The surface of human Neuralized-like protein 4 (NEURL4) covered by this helical minibinder consisted mostly of loops, with a short helix and a few strand residues alongside. The structures and outcomes described here all came from computational assessment of the interface, and none was measured in the laboratory.

The target sequence was: TLEFLENHGKNILLSNGNRTATRVASYNQGIVVINQPLVPQLLVQVRIDFLNRQWTSSLVLGVITCAPERLNFPASACALKRAAWLLRGRGVFHNGLKICEKFGPNLDTCPEGTILGLRLDSSGGLHLHVNGVDQGVAVPDVPQPCHALVDLYGQCEQVTIVNP

The 83-residue binder, initially without a reliable predicted position on the target, began as: SKEDLAKKLIELYKKALELLEKGASEEEIRKLLEEVVKIAEELGDEYLLDFAELALEWFEDGDLDLLRYYIELALEYAEELLE

Folding the sequences together gives this model.
């Protein structure tokens, strides 16, 4: 069963059998990680449950390649260098650098109810799904094993893992 | 004004880079980075605030290469906001 790991950002409260993450303070310290590594054909999906439009930026999605159970998470996913590939706004980021200017929709404008999905293809390519629609390969060759990561950043105050 | 605050934030980051290159005292650099946090809070842009708090964290951890790297990313972002 897919759940968020108990090791998470300091401002996160887990509920709903650890399938719902809520950021209960501030705009950051909201990193959560899915408890199972991505394997080919596993689709990890989260629904945006609650946004606070006071902020202008929103959630970050991605993968990390280090073992997440004891990782000391930084305040935001943007501080995860070599271990992470991140989808932020319209861009794709690795090692703090934007490696793709424009991929998929602008995550900062996704409304409540949006379902965002991550999966690896058989070649190690990372795909983003938006409301069930595959947006293509965001990152062509992600090292394995890796885990899906959500940073409940800025606007995004609650997400829930949903079944495909 | 928000434009004036963003310009001051850019100026302080550039000063911080100069101080790091010169090997200036930790206290002087810390004071600069703390002022950047205050300005970012006033601006209300969460990425500017995030970058500012991360910079102070990297500085306190002694990871000066990461500090320099993220200051340059923050400058790039801040300059885009002024455009």
């Amino acid at each position: 069963t897919l759940e968020f790991l108990e090791n998470h950002g300091k401002n996160i409260l887990l509920s709903n059998g650890n399938r719902t993450a809520t950021r209960v303070a501030s705009y950051n310290q909201g990193i959560v990680v899915i408890n199972q590594p991505l394997v080919p054909q596993l689709l990890v999906q989260v629904r945006i449950d609650f946004l606070n439009r006071q902020w202008t930026s929103s959630l970050v999605l991605g993968v990390i390649t280090c073992a997440p159970e004891r990782l000391n998470f930084p305040a935001s996913a943007c501080a995860l260098k070599r271990a992470a590939w991140l989808l932020r706004g319209r861009g794709v980021f690795h090692n703090g650098l934007k490696i793709c200017e424009k991929f998929g929709p602008n995550l900062d404008t996704c409304p409540e109810g949006t379902i965002l999905g991550l999966r690896l293809d058989s070649s190690g390519g990372l795909h983003l799904h938006v409301n069930g629609v595959d947006q293509g390969v965001a990152v062509p060759d992600v090292p394995q094993p890796c885990h899906a990561l959500v940073d409940l950043y800025g606007q995004c105050e609650q997400v829930t893992i949903v079944n495909p | 004004s928000k434009e004036d605050l963003a310009k001051k934030l850019i100026e302080l980051y550039k000063k911080a880079l100069e101080l790091l290159e010169k090997g200036a005292s930790e206290e002087e650099i810390r004071k600069l980075l703390e002022e950047v946090v205050k300005i970012a809070e006033e601006l209300g842009d969460e990425y500017l605030l995030d970058f500012a708090e991360l910079a102070l964290e990297w500085f306190e951890d002694g990871d000066l290469d990461l500090l320099r790297y993220y200051i340059e990313l923050a400058l790039e972002y801040a300059e885009e906001l002024l455009e």

The first candidate carried E46T in the binder's third helix and fared as poorly in silico as the start. Threonine removed a negative charge and shortened the side chain, but the binder still found no definite position, so the starting design remained the current lead.

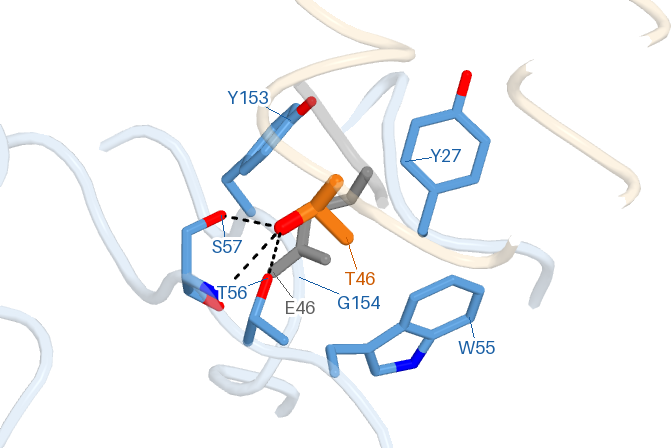
Binder substitution E46T, with the old side chain gray, the new one orange and target residues, including Y27, W55 and Y153, blue. In every panel, a dashed line is a polar contact in that particular model; a bond that most other predictions lack is treated as absent in the text.

Pairing L20V in the first helix with L66W in the fourth left predicted binding equally poor. One hydrophobic side chain shrank and another grew, with no trustworthy complex from which to read contacts.

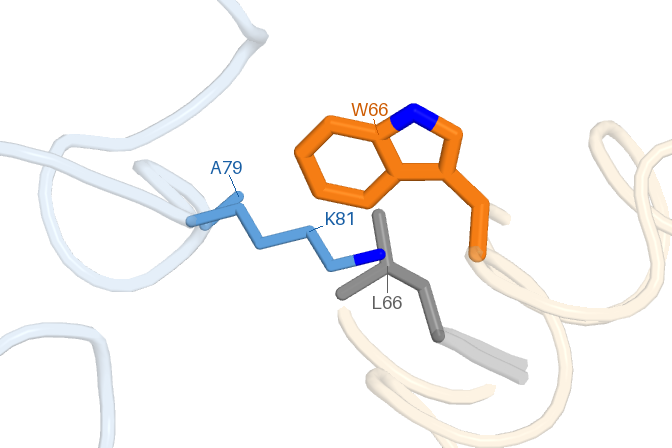
Binder substitution L66W with target A79 and K81.

L66W alone also made no difference in silico. A large aromatic ring here was not enough to settle the binder on the target, and it was not kept.

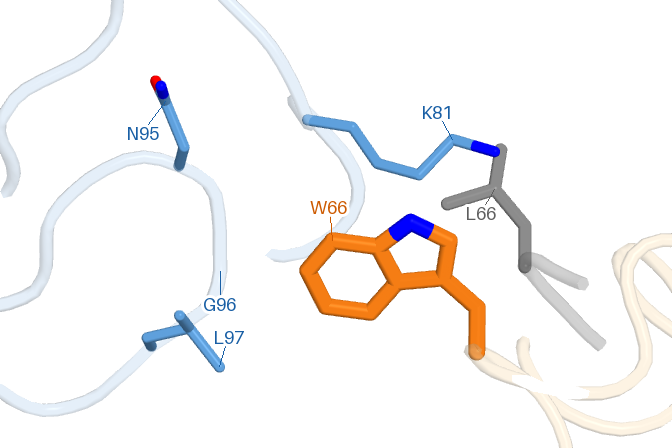
Binder substitution L66W with target K81, N95, G96 and L97.

A candidate combining E46L and F51Y in the third helix with L66D in the fourth was predicted to boost binding greatly. The binder now took up a defined position. Its L46 nestled against target Y27, W55, S57 and Y153, with a backbone hydrogen bond to target T56. Binder Y51, with its added hydroxyl, hydrogen-bonded to target R88, while binder D66 formed a salt bridge with target K81.

Leucine plausibly suited the aromatic loop patch better than glutamate or the small, polar threonine, and aspartate offered the target lysine a charge that neither leucine nor tryptophan could. The substitutions arrived together, however, so none could take sole credit. All three were carried forward in the current lead.

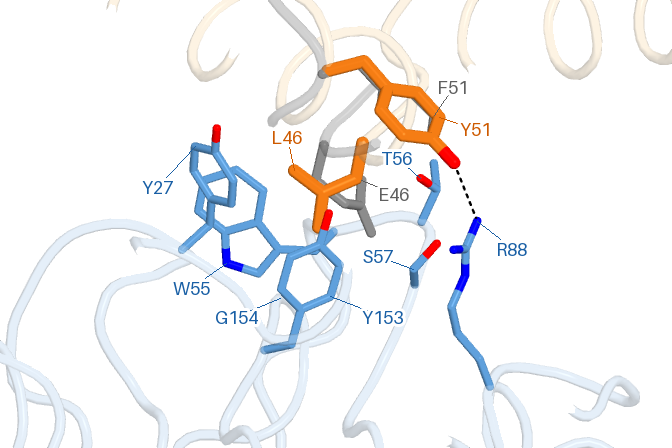
Binder substitutions E46L and F51Y with target residues including Y27, W55, R88 and Y153.

With D45L, in the loop before the third helix, and Y51W, the next candidate underperformed the current lead by a wide margin in silico. Binder D45 had only grazed target T56, and Y51 had bonded to target R88; afterward the binder could no longer be placed reliably. Tryptophan may have been too bulky, or the aspartate may have stabilized the start of the helix, as aspartates often do. Both substitutions were dropped.

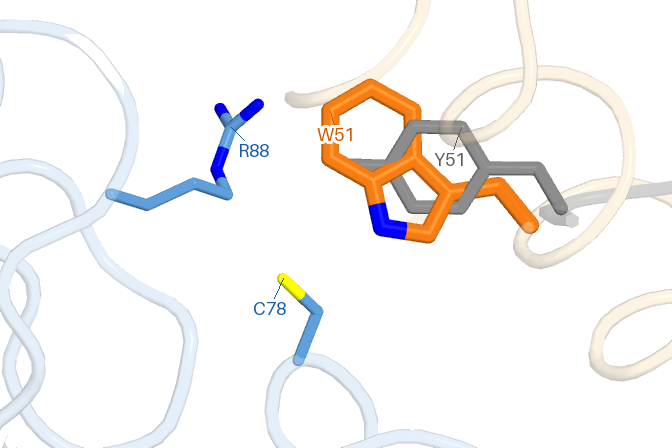
Binder substitution Y51W with target C78 and R88.

L49I, in the third helix, was predicted to diminish binding sharply. Leucine had rested against target Y27, whereas isoleucine, which branches closer to the backbone, scarcely reached it. Binder L46 also lost its contact with target S57, and binder Y70 its hydrogen bond to the backbone of target C78. New packing of binder Y47 and Y51 against target C78, and of binder D66 against target K81, did not compensate. The spread of changes suggested a shift across the interface, and leucine stayed.

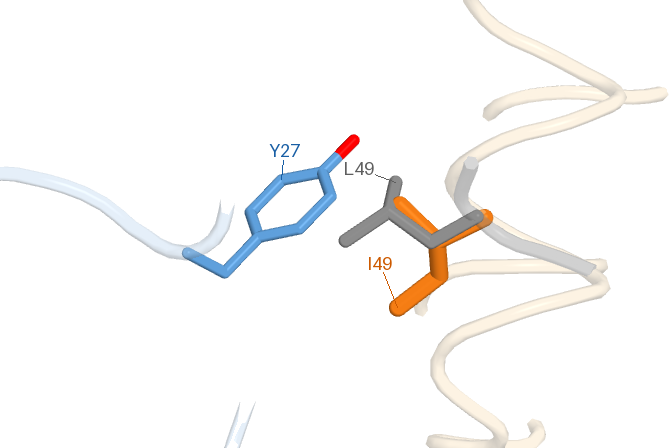
Binder substitution L49I with target Y27.

The candidate bearing L43S in the second helix and E76L in the fourth outperformed the current lead in silico and replaced it. Binder position 43 made no lasting target contact in either form, and position 76 only brushed target L97 before and after. Binder E80 came close to target E101, a pairing of like charges that would ordinarily be unfavorable. The contacts therefore did not explain the gain.

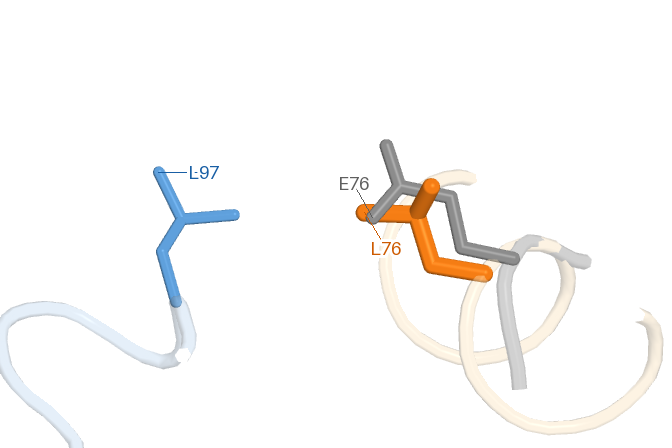
Binder substitution E76L with target L97.

E79K, a charge reversal in the fourth helix, left predicted binding essentially unchanged and was not retained. Neither side chain engaged the target consistently. Binder Y70 gained a hydrogen bond to the backbone of target L80, while binder Y51 lost its bond to target R88, suggesting that the latter was dispensable or readily offset.

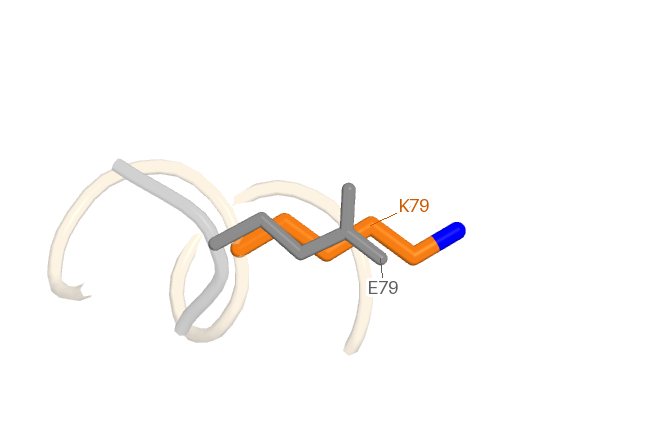
Binder substitution E79K, with no target residue near enough to draw.

The same reversal earlier in that helix, E72K, was predicted to boost binding slightly, and this candidate became the current lead. Position 72 had no persistent target contact as either residue. Lysine might have eased repulsion within this acidic binder, but the contacts offered no explanation.

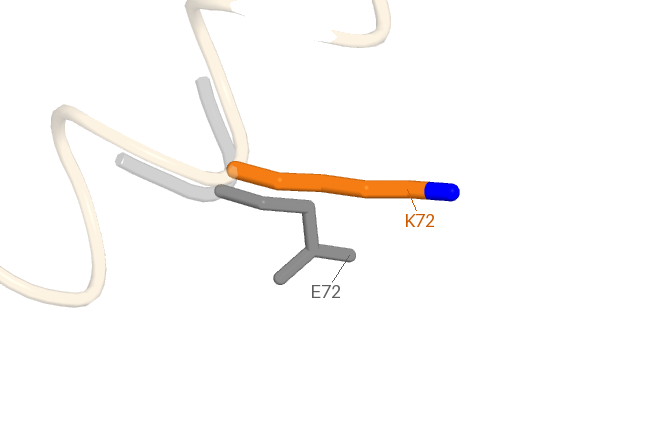
Binder substitution E72K, with no target residue near enough to draw.

Together, E53Q and W58E in the third helix slightly underperformed in silico and were set aside. Glutamine preserved the hydrogen bond to target Y27, but glutamate gave up the tryptophan's packing against target A79. Elsewhere, binder Y47, Y69 and Y70 lost hydrogen bonds to target R88, N95 and the A79 backbone, respectively. In exchange, binder L46 gained a backbone hydrogen bond to target Y153, and binder D50 bonded to target Y27 and lay against target C78. The losses apparently just outweighed the gains, though neither substitution could be singled out.

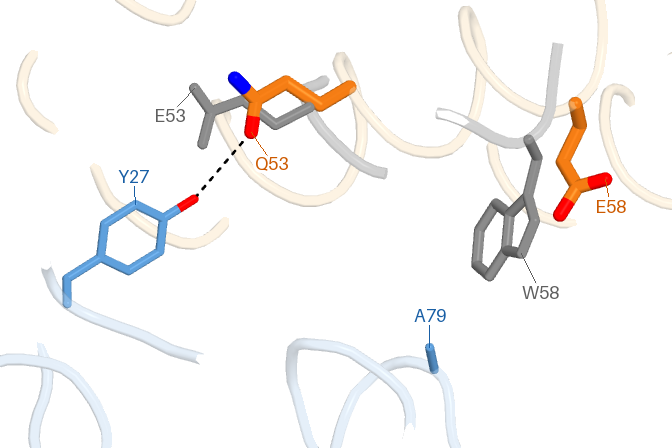
Binder substitutions E53Q and W58E with target Y27 and A79.

E53I with D66E roughly matched the current lead in silico, without displacing it. Isoleucine could not supply a side-chain hydrogen bond and only skimmed target Y27. Glutamate kept the salt bridge to target K81, suggesting that either acid could serve at binder position 66. The new L46 and D50 contacts of the preceding candidate reappeared, while binder L46 and Y47 lost their hydrogen bonds to target T56 and R88, respectively, and binder W58 left target A79.

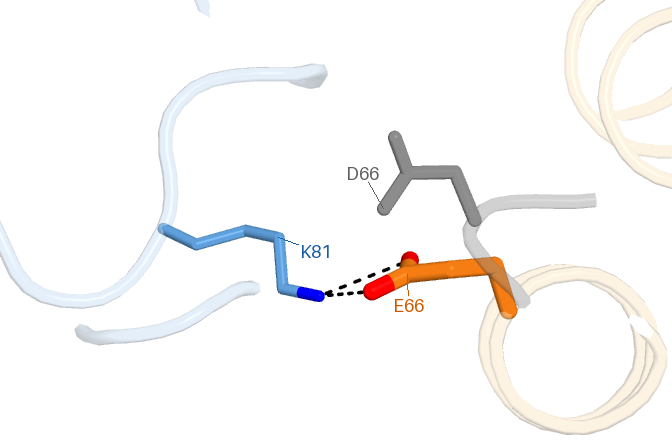
Binder substitution D66E with target K81.

Combining L20V, L49I and the third-helix substitution D61R had little net effect on predicted binding, and none was kept. Binder positions 20 and 61 had no stable target contact before or after. Binder I49 again hardly met target Y27, and the links from binder Y47, E53 and W58 to target R88, Y27 and A79, respectively, were lost. The same L46 and D50 gains recurred and may have compensated. The earlier cost of L49I thus seemed to depend on the surrounding sequence.

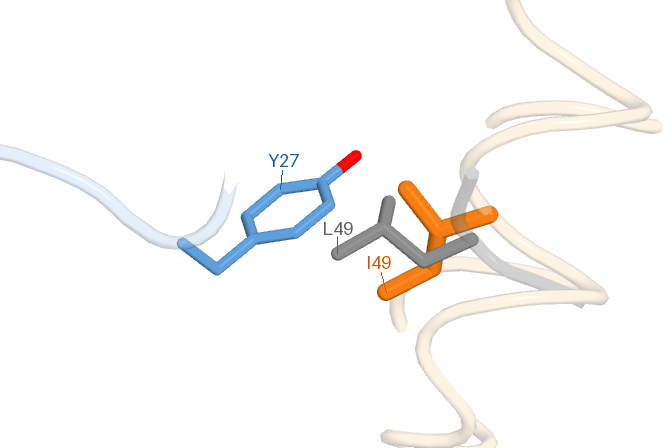
Binder substitution L49I with target Y27.

When L49I was paired with W58E, the candidate ran about level with the current lead in silico and was not adopted. Binder I49 made only glancing contact with target Y27, and E58 did not hold target A79. Binder Y47, E53 and Y69 lost hydrogen bonds to target R88, Y27 and N95, respectively, while the L46 and D50 gains returned. The tryptophan's packing therefore appeared replaceable, at least in this combination.

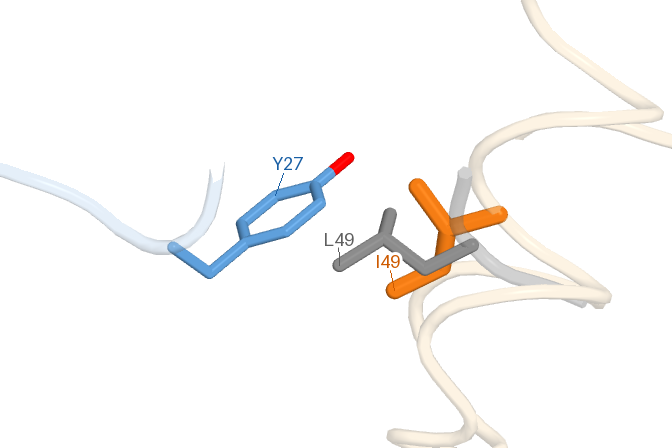
Binder substitution L49I beside target Y27.

E53K on its own was predicted to diminish binding and was rejected. Lysine still hydrogen-bonded to target Y27, but binder Y47 lost its bond to target R88 and binder W58 its packing against target A79. Binder L46 and D50 gained their bonds to target Y153 and Y27, and binder Y51 settled against target C78. Similar rearrangements had been harmless in other candidates, so these contacts did not fully explain the decline. Positive charge may have been unwelcome at position 53, since candidates with uncharged residues there had lost little or nothing.

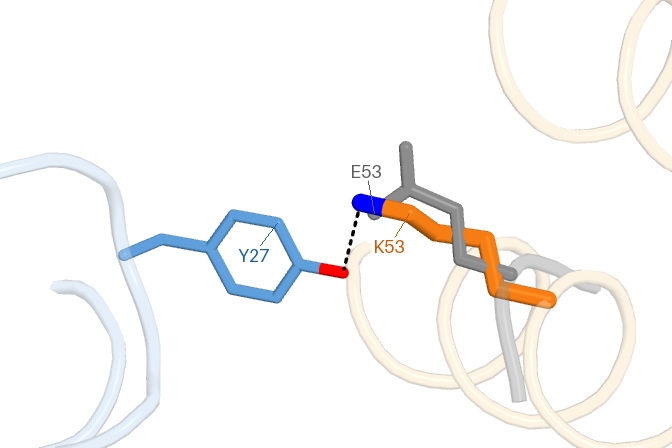
Binder substitution E53K with target Y27.

The best design overall carried L43S, E46L, F51Y, L66D, E72K and E76L. It far outperformed the start in silico and had a confidently predicted interface. Its sequence was: SKEDLAKKLIELYKKALELLEKGASEEEIRKLLEEVVKIAEESGDLYLLDYAELALEWFEDGDLDDLRYYIKLALLYAEELLE

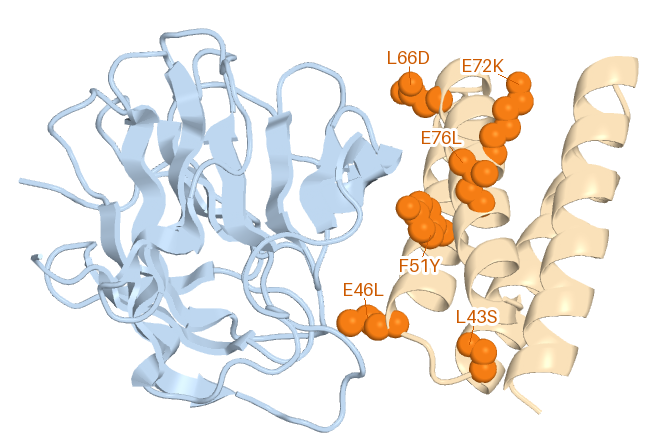
The whole final complex, with the target pale blue, the binder pale orange and side chains that differ from the start shown as orange spheres.

The predictions favored an interface carried by the binder's third and fourth helices. On the third, they favored leucine at 46 against target Y27, W55 and Y153, and leucine at 49 against target Y27. Binder Y47 offered packing and a hydrogen bond to target R88, whereas Y51 was not among the final contacts. Acidic side chains supplied further hydrogen bonds, from binder D50 to target S76 and Y153 and from binder E53 to target Y27, while the binder's hydrophobic L54 and W58 covered target A79.

On the fourth helix, the favored arrangement placed an acid at 66 opposite target K81, tyrosines at 69 and 70 bonding to target N95 and the A79–L80 backbone, leucine at 73 against target G96 and L97, and glutamate at 80 paired with target K98. Binder positions 47, 50, 54, 69, 70, 73 and 80 were never varied, so their roles rested on modelled contacts alone. The predictions argued against lysine at 53 and against combining D45L with Y51W, and they urged caution with isoleucine at 49, which was tolerated in later combinations but very costly when introduced alone.